# Recognition of a plant acid phosphatase by a nanobody

A tryptophan lies in a loop near the C-terminus of this flowering-plant (Mesangiospermae) acid phosphatase, in a run of ring-bearing residues: tyrosine, tryptophan, histidine, proline. The binder modelled against this site is a 117-residue nanobody. All structures and binding effects described here are computed, and none has been measured.

Target sequence: MRLISPPRSVKLNLLNLIITATISLIEHRKVPLLLWYSIKRASAYIIVLSSYSAYGKYTPQNQWLEEELPKVNRRETPWLIVLMHSPWYNSYDYHYMEGETMRVMYESWFVKYKVDVVFAGHVHAYERSERISNIAYNILNGRCVPVRDLTAPVYITIGDGGNIEGLATNMTYPQPEYSAYREASFGHAIFDIKNRTHAYYGWHRNQDGYAVEADTMWFYNRYWHPVDDSTNPDS

Starting nanobody: QVQLVESGGGLVQSGDSLRLSCTASGRISDFLYIGWYRQAPGKRRELVADIDRDGDKYYADSVKGRFTISRDNTKDTVYLQMNSLKPEDTAVYYCNAGTRSSPNEYWGKGTQVTVSS

Predicted starting complex, target first:
């Protein structure tokens, strides 16, 4: 009997992945939510950044990331995922704009190296961005504003279900154009990598159970299939 | 829908050469990638070599310098020239591709390569 399985298939439970990455660093004898590092897991290269460590130009984290991104071999690990604590594209009042300094430092690298998706916590609610960037300089009016950018990552905030203070209390209104979906609920998500070009993403509210997907998206790999996340998911 | 048909496998001795062919039912110029995986008994399927949409070639460390991938767009065929074969190269070799027109990943049925000492 020949068993043919996809060599790159993997399901990533995103809340557990963040927790597991933290535990893995503790197993290396440190308390490391303040450290940066990378992990390979099946077909994914996962970069963990520290929002609470120094990240400016000439810092060890900045230098490390600048050297790490070009090392990623998109043939061995087609999917490039970044995990961080503080979200960059956040439309809730809670922790509003706390990620802006880090975003300005690193976002152009994420676009350049075709990061597929960025996951964050910190805000105790759910939000998924469009593929979005805010790196273009507008000479005519001197403003940089977020624009849809098919080459850019999707940014996803997944709130932790154990927070004593509860859900984030207020969204900013109207929902900004960079925000594709938001909901003041706790939940968990699965990033189900099918092959080097496609992954299926589903987010579930904690109260609903796994059969109900409250937010879903087909991800098309930025490196291997960079042109169209909007293609029909049933093809 | 794309079909991929491999050929050129066989039994050879250590140090010999083989050339594998993968012929596609569609135009390989439309592919995002096309290349070769292999799977030895009891092991995971591993990437051997591919050509991306820009024409850039990749080789696994275990085959660099010995294997060469090439394509002929007029024949819709990709070749894997395997030189200086070792017993460790014994595996079923699979052609693999993805296209712009479909989210599907395509696989051939495989061709056996056996390298005896």
């Amino acid at each position: 009997m020949r068993l043919i399985s996809p060599p790159r298939s993997v399901k990533l439970n995103l809340l557990n992945l963040i927790i597991t990455a933290t535990i893995s660093l503790i197993e290396h004898r440190k308390v490391p939510l303040l450290l940066w590092y990378s992990i390979k897991r099946a077909s994914a290269y996962i970069i963990v950044l520290s929002s609470y460590s120094a990240y400016g130009k000439y810092t060890p984290q900045n230098q490390w990331l600048e050297e790490e991104l070009p090392k990623v071999n998109r043939r061995e690990t087609p999917w490039l995922i970044v995990l961080m604590h503080s979200p960059w594209y956040n439309s809730y009042d809670y922790h509003y704009m706390e990620g802006e300094t880090m975003r300005v430092m690193y976002e152009s690298w994420f676009v350049k190296y075709k990061v597929d998706v960025v996951f964050a916590g910190h805000v105790h609610a759910y939000e998924r961005s469009e593929r979005i960037s805010n790196i273009a300089y507008n000479i005519l009016n001197g403003r940089c504003v977020p624009v849809r950018d098919l080459t850019a990552p999707v940014y996803i905030t997944i709130g932790d279900g154990g927070n004593i203070e509860g859900l984030a209390t207020n969204m900013t209104y109207p929902q900004p154009e960079y925000s594709a979906y938001r909901e003041a609920s706790f939940g968990h998500a699965i990033f189900d990598i099918k092959n080097r070009t496609h992954a299926y993403y589903g987010w579930h509210r904690n109260q609903d159970g796994y059969a109900v997907e409250a937010d879903t998206m087909w991800f098309y790999n930025r490196y291997w299939h960079p042109v169209d996340d909007s293609t029909n998911p049933d093809s | 829908q794309v079909q991929l048909v491999e050929s050129g496998g066989g039994l050879v001795q250590s140090g010999d050469s083989l050339r594998l062919s993968c012929t596609a039912s569609g135009r390989i110029s439309d592919f995002l990638y096309i290349g070769w995986y292999r799977q030895a008994p009891g092991k995971r399927r591993e990437l051997v070599a591919d050509i991306d949409r820009d024409g850039d070639k990749y080789y696994a460390d275990s085959v660099k310098g010995r294997f060469t991938i090439s394509r002929d767009n007029t024949k819709d065929t990709v070749y894997l020239q395997m030189n200086s074969l070792k017993p460790e190269d014994t595996a079923v070799y699979y052609c693999n591709a993805g296209t712009r027109s479909s989210p599907n990943e395509y696989w051939g049925k495989g061709t056996q390569v056996t390298v005896s000492s």

Numbering runs sequentially along each chain and follows no antibody convention. Each mutant is compared with its parent, the best design up to that point.

## Y33Q

The binder's Tyr33, in CDR1, rests against that tryptophan, Trp224, and against target Arg196 and Thr197. Replacing it with glutamine is expected to hurt badly, and the parent stays. The mutant cannot be placed reliably on the target, plausibly because a flexible amide is a poor substitute for a broad ring.

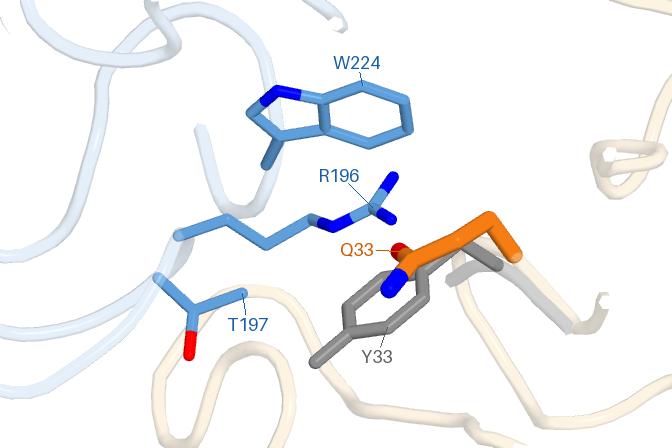
Y33Q overlaid on the parent's pose, with the old side chain gray, the new one orange, and target Arg196, Thr197 and Trp224 blue. Each close-up shows one of several predicted models, with close polar atoms joined by dashes; the text follows the consensus of the predictions, so the two can differ.

## P103F

Pro103, in CDR3, touches target His198. With phenylalanine here, the mutant comes out ahead in the prediction and becomes the parent. The nanobody shifts, and Phe103 meets target His198, Trp218 and Tyr220 while its backbone hydrogen-bonds to Asn195. The larger side chain probably covers these aromatic strand residues better, and removing proline may also free the backbone.

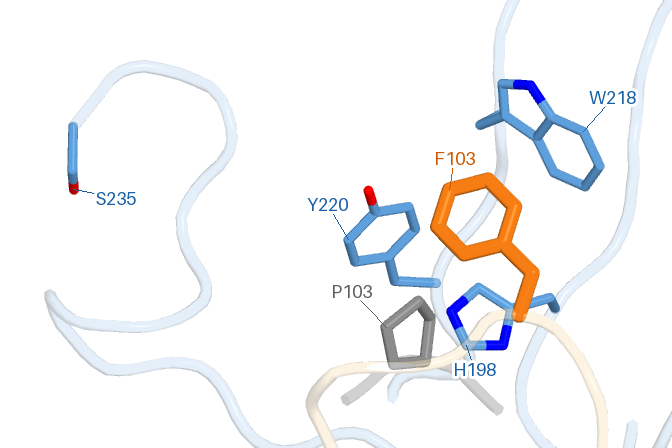
P103F with target His198, Trp218, Tyr220 and Ser235.

## Y33E

Glutamate replaces Tyr33, which in this parent lies against target Arg196 and Trp224. Predicted binding is sharply reduced, so tyrosine remains. No dependable binding geometry emerges. Although a carboxylate could in principle pair with Arg196, that apparently cannot repay the loss of the ring.

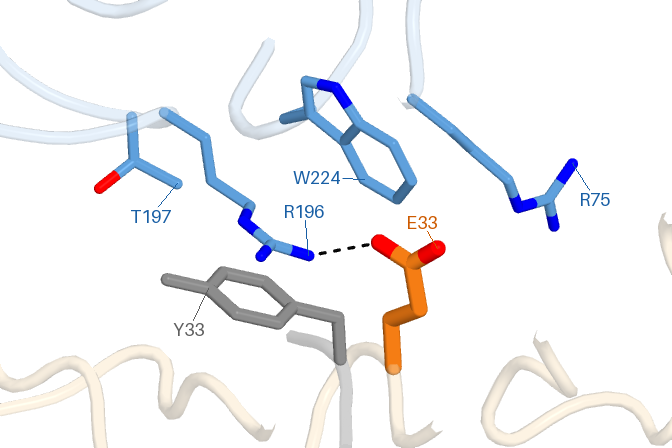
Y33E with target Arg75, Arg196, Thr197 and Trp224.

## R53Y

Arg53, in CDR2, touches target Pro226 and forms a salt bridge with Asp228. Tyrosine is expected to help, and it is carried forward.

Tyr53 keeps the proline contact without the salt bridge, and the nanobody repositions. Framework Tyr37 and Arg45 reach target Pro6, and Glu46 reaches target Leu3. Binder Asp50 loses its salt bridge to Arg196, while Asp56 and Tyr58 lose hydrogen bonds to target Arg75 and Glu76, respectively. Aromatic rings pair well with proline, though the benefit may also come from the wider rearrangement.

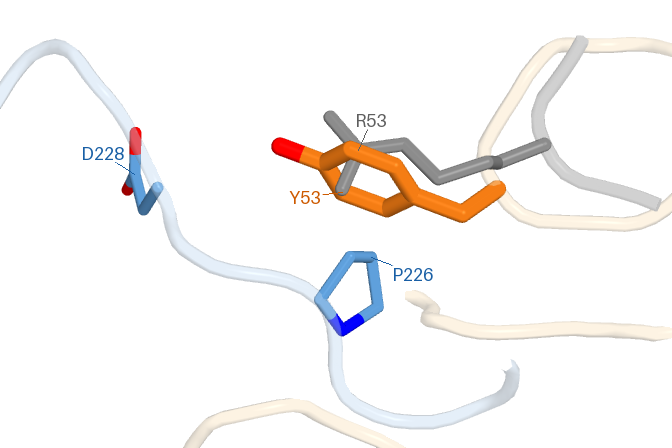
R53Y with target Pro226 and Asp228.

## E105H

Glu105, in CDR3, only grazes target Asn195. The histidine mutant comes out far behind in the prediction and is dropped. It has no well-defined placement on the target. So slight a contact does not explain the loss, although removing a negative charge may matter.

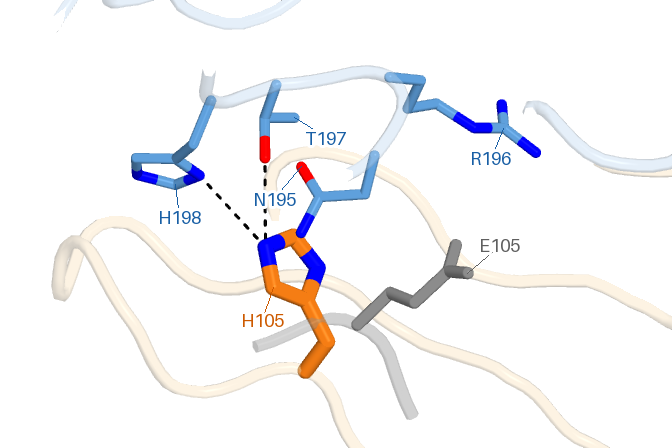
E105H with target Asn195, Arg196, Thr197 and His198.

## Y53K

Lysine takes the place of Tyr53, which sits against target Pro226. Predicted binding is greatly reduced, and the parent stands.

Lys53 still reaches the proline, but the nanobody moves. Asp50 and Asp56 recover their earlier polar links, and Glu105 settles against target Asn195. The framework loses the Tyr37 and Glu46 contacts with target Pro6 and Leu3, along with a main-chain hydrogen bond from Leu47 to target Ile4. Taken with the arginine result, this suggests that a ring supports the favored orientation better than a long cationic chain.

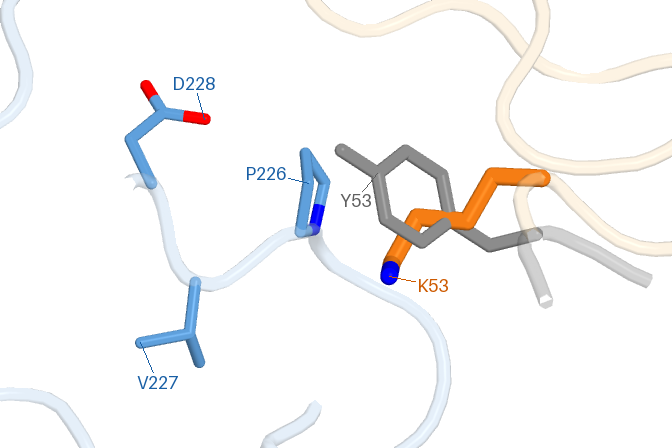
Y53K with target Pro226, Val227 and Asp228.

## D52K

Asp52, in CDR2, forms a salt bridge with target Arg75 and touches Trp224. Lysine reverses its charge. Predicted binding is improved, making this mutant the parent.

Lys52 lies along target Tyr223 and Trp224 and hydrogen-bonds to the Tyr223 backbone. Binder Tyr53 now also meets Trp224 and His225, and Leu32 meets Pro226, while Asp50 fits less closely against Arg75. Fuller engagement of the tryptophan's loop seems to outweigh both the lost salt bridge and the nearby positive charge of target Lys114.

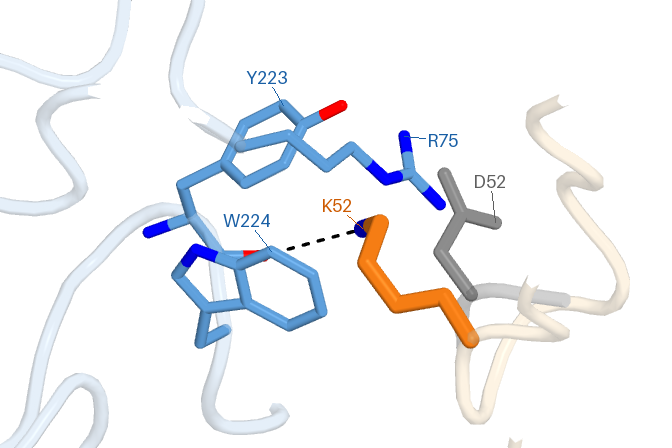
D52K with target Arg75, Tyr223 and Trp224.

## Y53H

Tyr53 now spans target Trp224, His225 and Pro226. Histidine leaves predicted binding essentially unchanged, and tyrosine is retained. His53 touches only Pro226, while binder Asp50 closes on Arg75 again and Lys52 is no longer near target Lys114. A smaller ring against the proline may suffice, or these changes may offset one another.

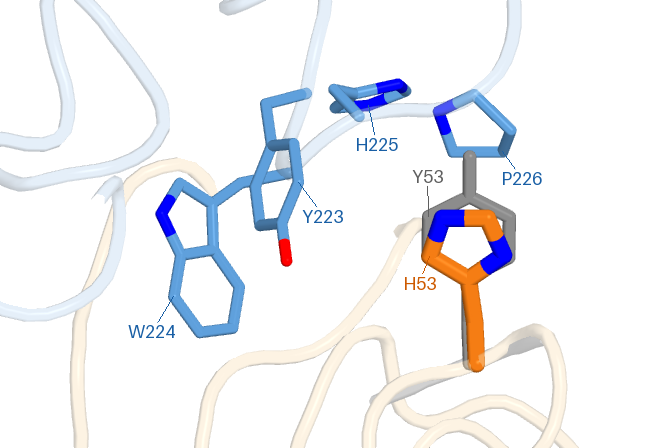
Y53H with target Tyr223, Trp224, His225 and Pro226.

## Y33R

Tyr33, still against target Arg196 and Trp224, becomes arginine. The mutant falls far behind in the prediction and is set aside. Its modelled position is too uncertain to assign contacts. Loss of the aromatic ring is again the likely cause, perhaps compounded by repulsion from Arg196.

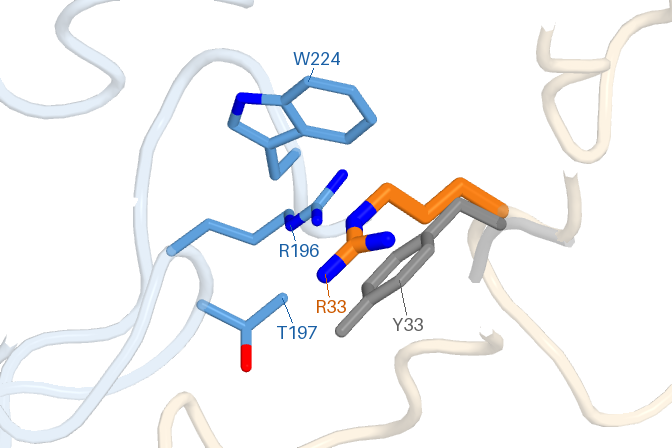
Y33R overlaid on the parent's pose, with target Arg196, Thr197 and Trp224.

## N104S

Asn104, in CDR3, has no persistent partner on the target. Serine is expected to make little difference and is not adopted. It merely brushes target Asn195, consistent with a side chain that contributes little to the interface.

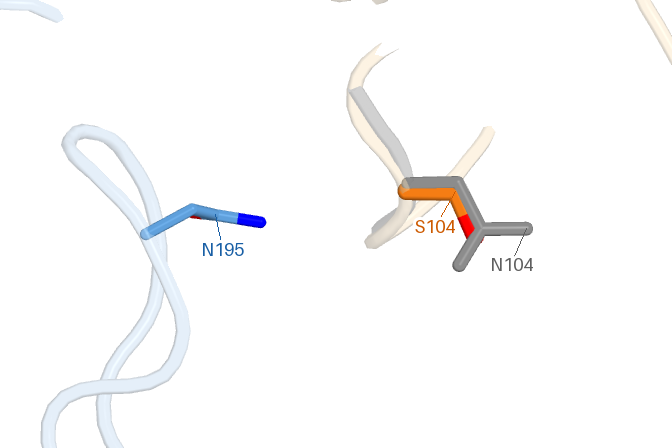
N104S with target Asn195.

## L32I

Leu32, in CDR1, nestles against target Thr197, His225 and Pro226. Isoleucine comes out about level in the prediction, so leucine stays. The isomer reaches the same residues, although binder Tyr53 loses touch with Trp224. This surface appears to accept either branching pattern.

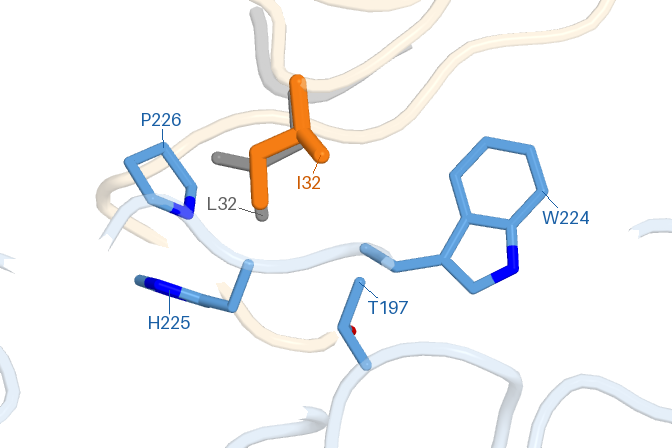
L32I with target Thr197, Trp224, His225 and Pro226.

## R100G

Arg100, in CDR3, makes only glancing contact with target Pro226. Glycine is expected to hurt severely, and arginine is kept. No convincing complex is obtained. Direct contacts do not account for this, but glycine may loosen CDR3, or the arginine's charge may act at a distance.

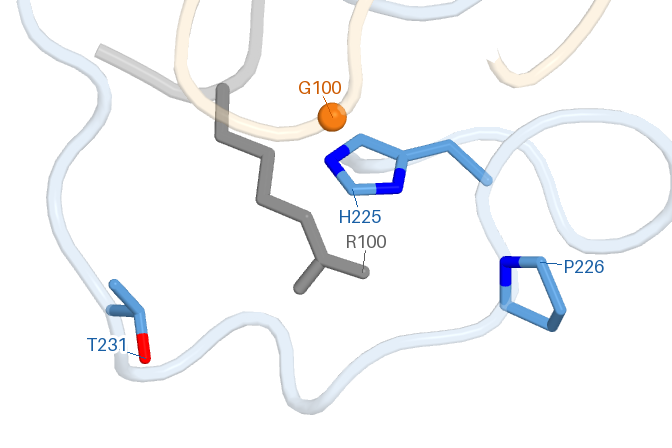
R100G with target His225, Pro226 and Thr231.

## Y33F

This substitution removes the hydroxyl from Tyr33, the neighbor of target Arg196 and Trp224. Predicted binding is about unchanged, and the parent continues. Phe33 preserves both contacts. Set beside glutamine, glutamate and arginine, it suggests that the ring matters and the hydroxyl is dispensable.

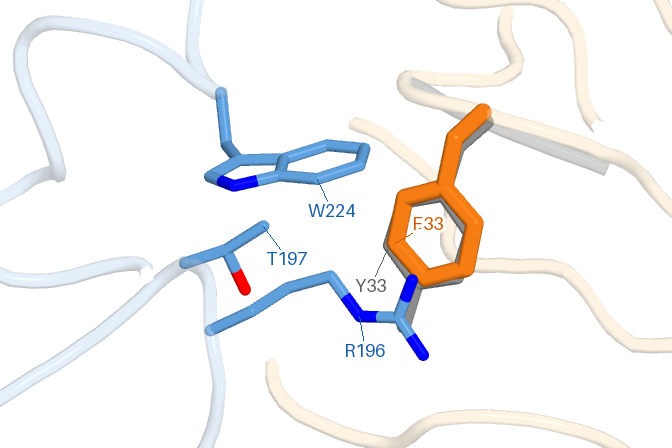
Y33F with target Arg196, Thr197 and Trp224.

## F103L

Phe103 covers target His198, Trp218 and Tyr220, with a backbone hydrogen bond to Asn195. The leucine mutant roughly ties with its parent in the prediction and is not taken forward. Leu103 loses only Tyr220, while binder Arg100 gains a salt bridge to target Asp228. Hydrophobic bulk and the backbone bond may be enough, though the new ion pair could mask a small loss.

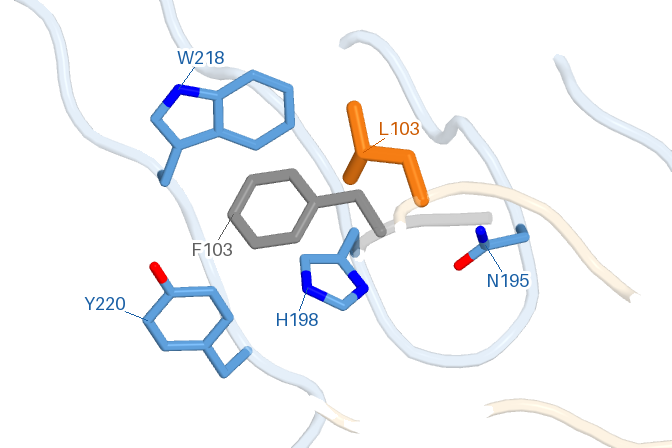
F103L with target Asn195, His198, Trp218 and Tyr220.

## The combination of D52K, R53Y and P103F

The best design carries D52K, R53Y and P103F. Its predicted binding is far better than that of the starting nanobody, and its interface is modelled with confidence.

Final nanobody: QVQLVESGGGLVQSGDSLRLSCTASGRISDFLYIGWYRQAPGKRRELVADIKYDGDKYYADSVKGRFTISRDNTKDTVYLQMNSLKPEDTAVYYCNAGTRSSFNEYWGKGTQVTVSS

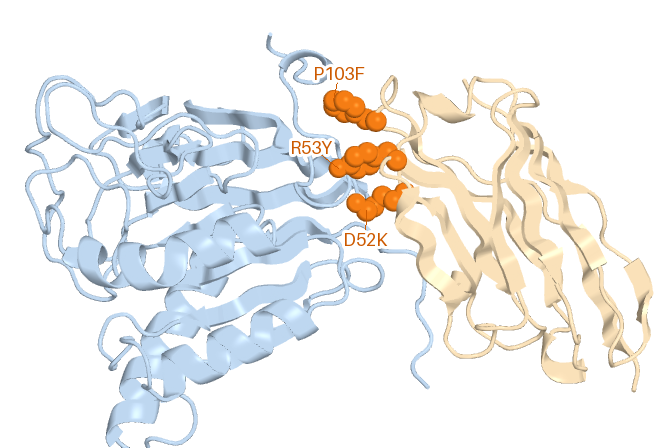
The final complex, with the target pale blue, the binder pale orange and the substituted side chains as orange spheres.

## What the target wants from a binder

The predictions favor close coverage of the target loop from Tyr223 to Pro226. Binder position 33 calls for an aromatic ring against Arg196 and Trp224, either tyrosine or phenylalanine. Position 53 prefers tyrosine or histidine against Pro226, and position 32 accepts leucine or isoleucine. At 52, lysine, which reaches the loop's backbone, is favored over aspartate. On the neighboring strands, binder position 103 suits a large hydrophobic residue whose backbone can bond to Asn195.

Around these positions, the modelled framework lies along the target's N-terminal segment, and binder Asp50 and Asp56 pair with target Arg75, although no substitution tests these contacts directly.

The predictions disfavor glutamine or charged residues at 33, long cationic side chains at 53, glycine at 100 and histidine at 105. The last two caution that a residue with little direct contact is not necessarily free to change.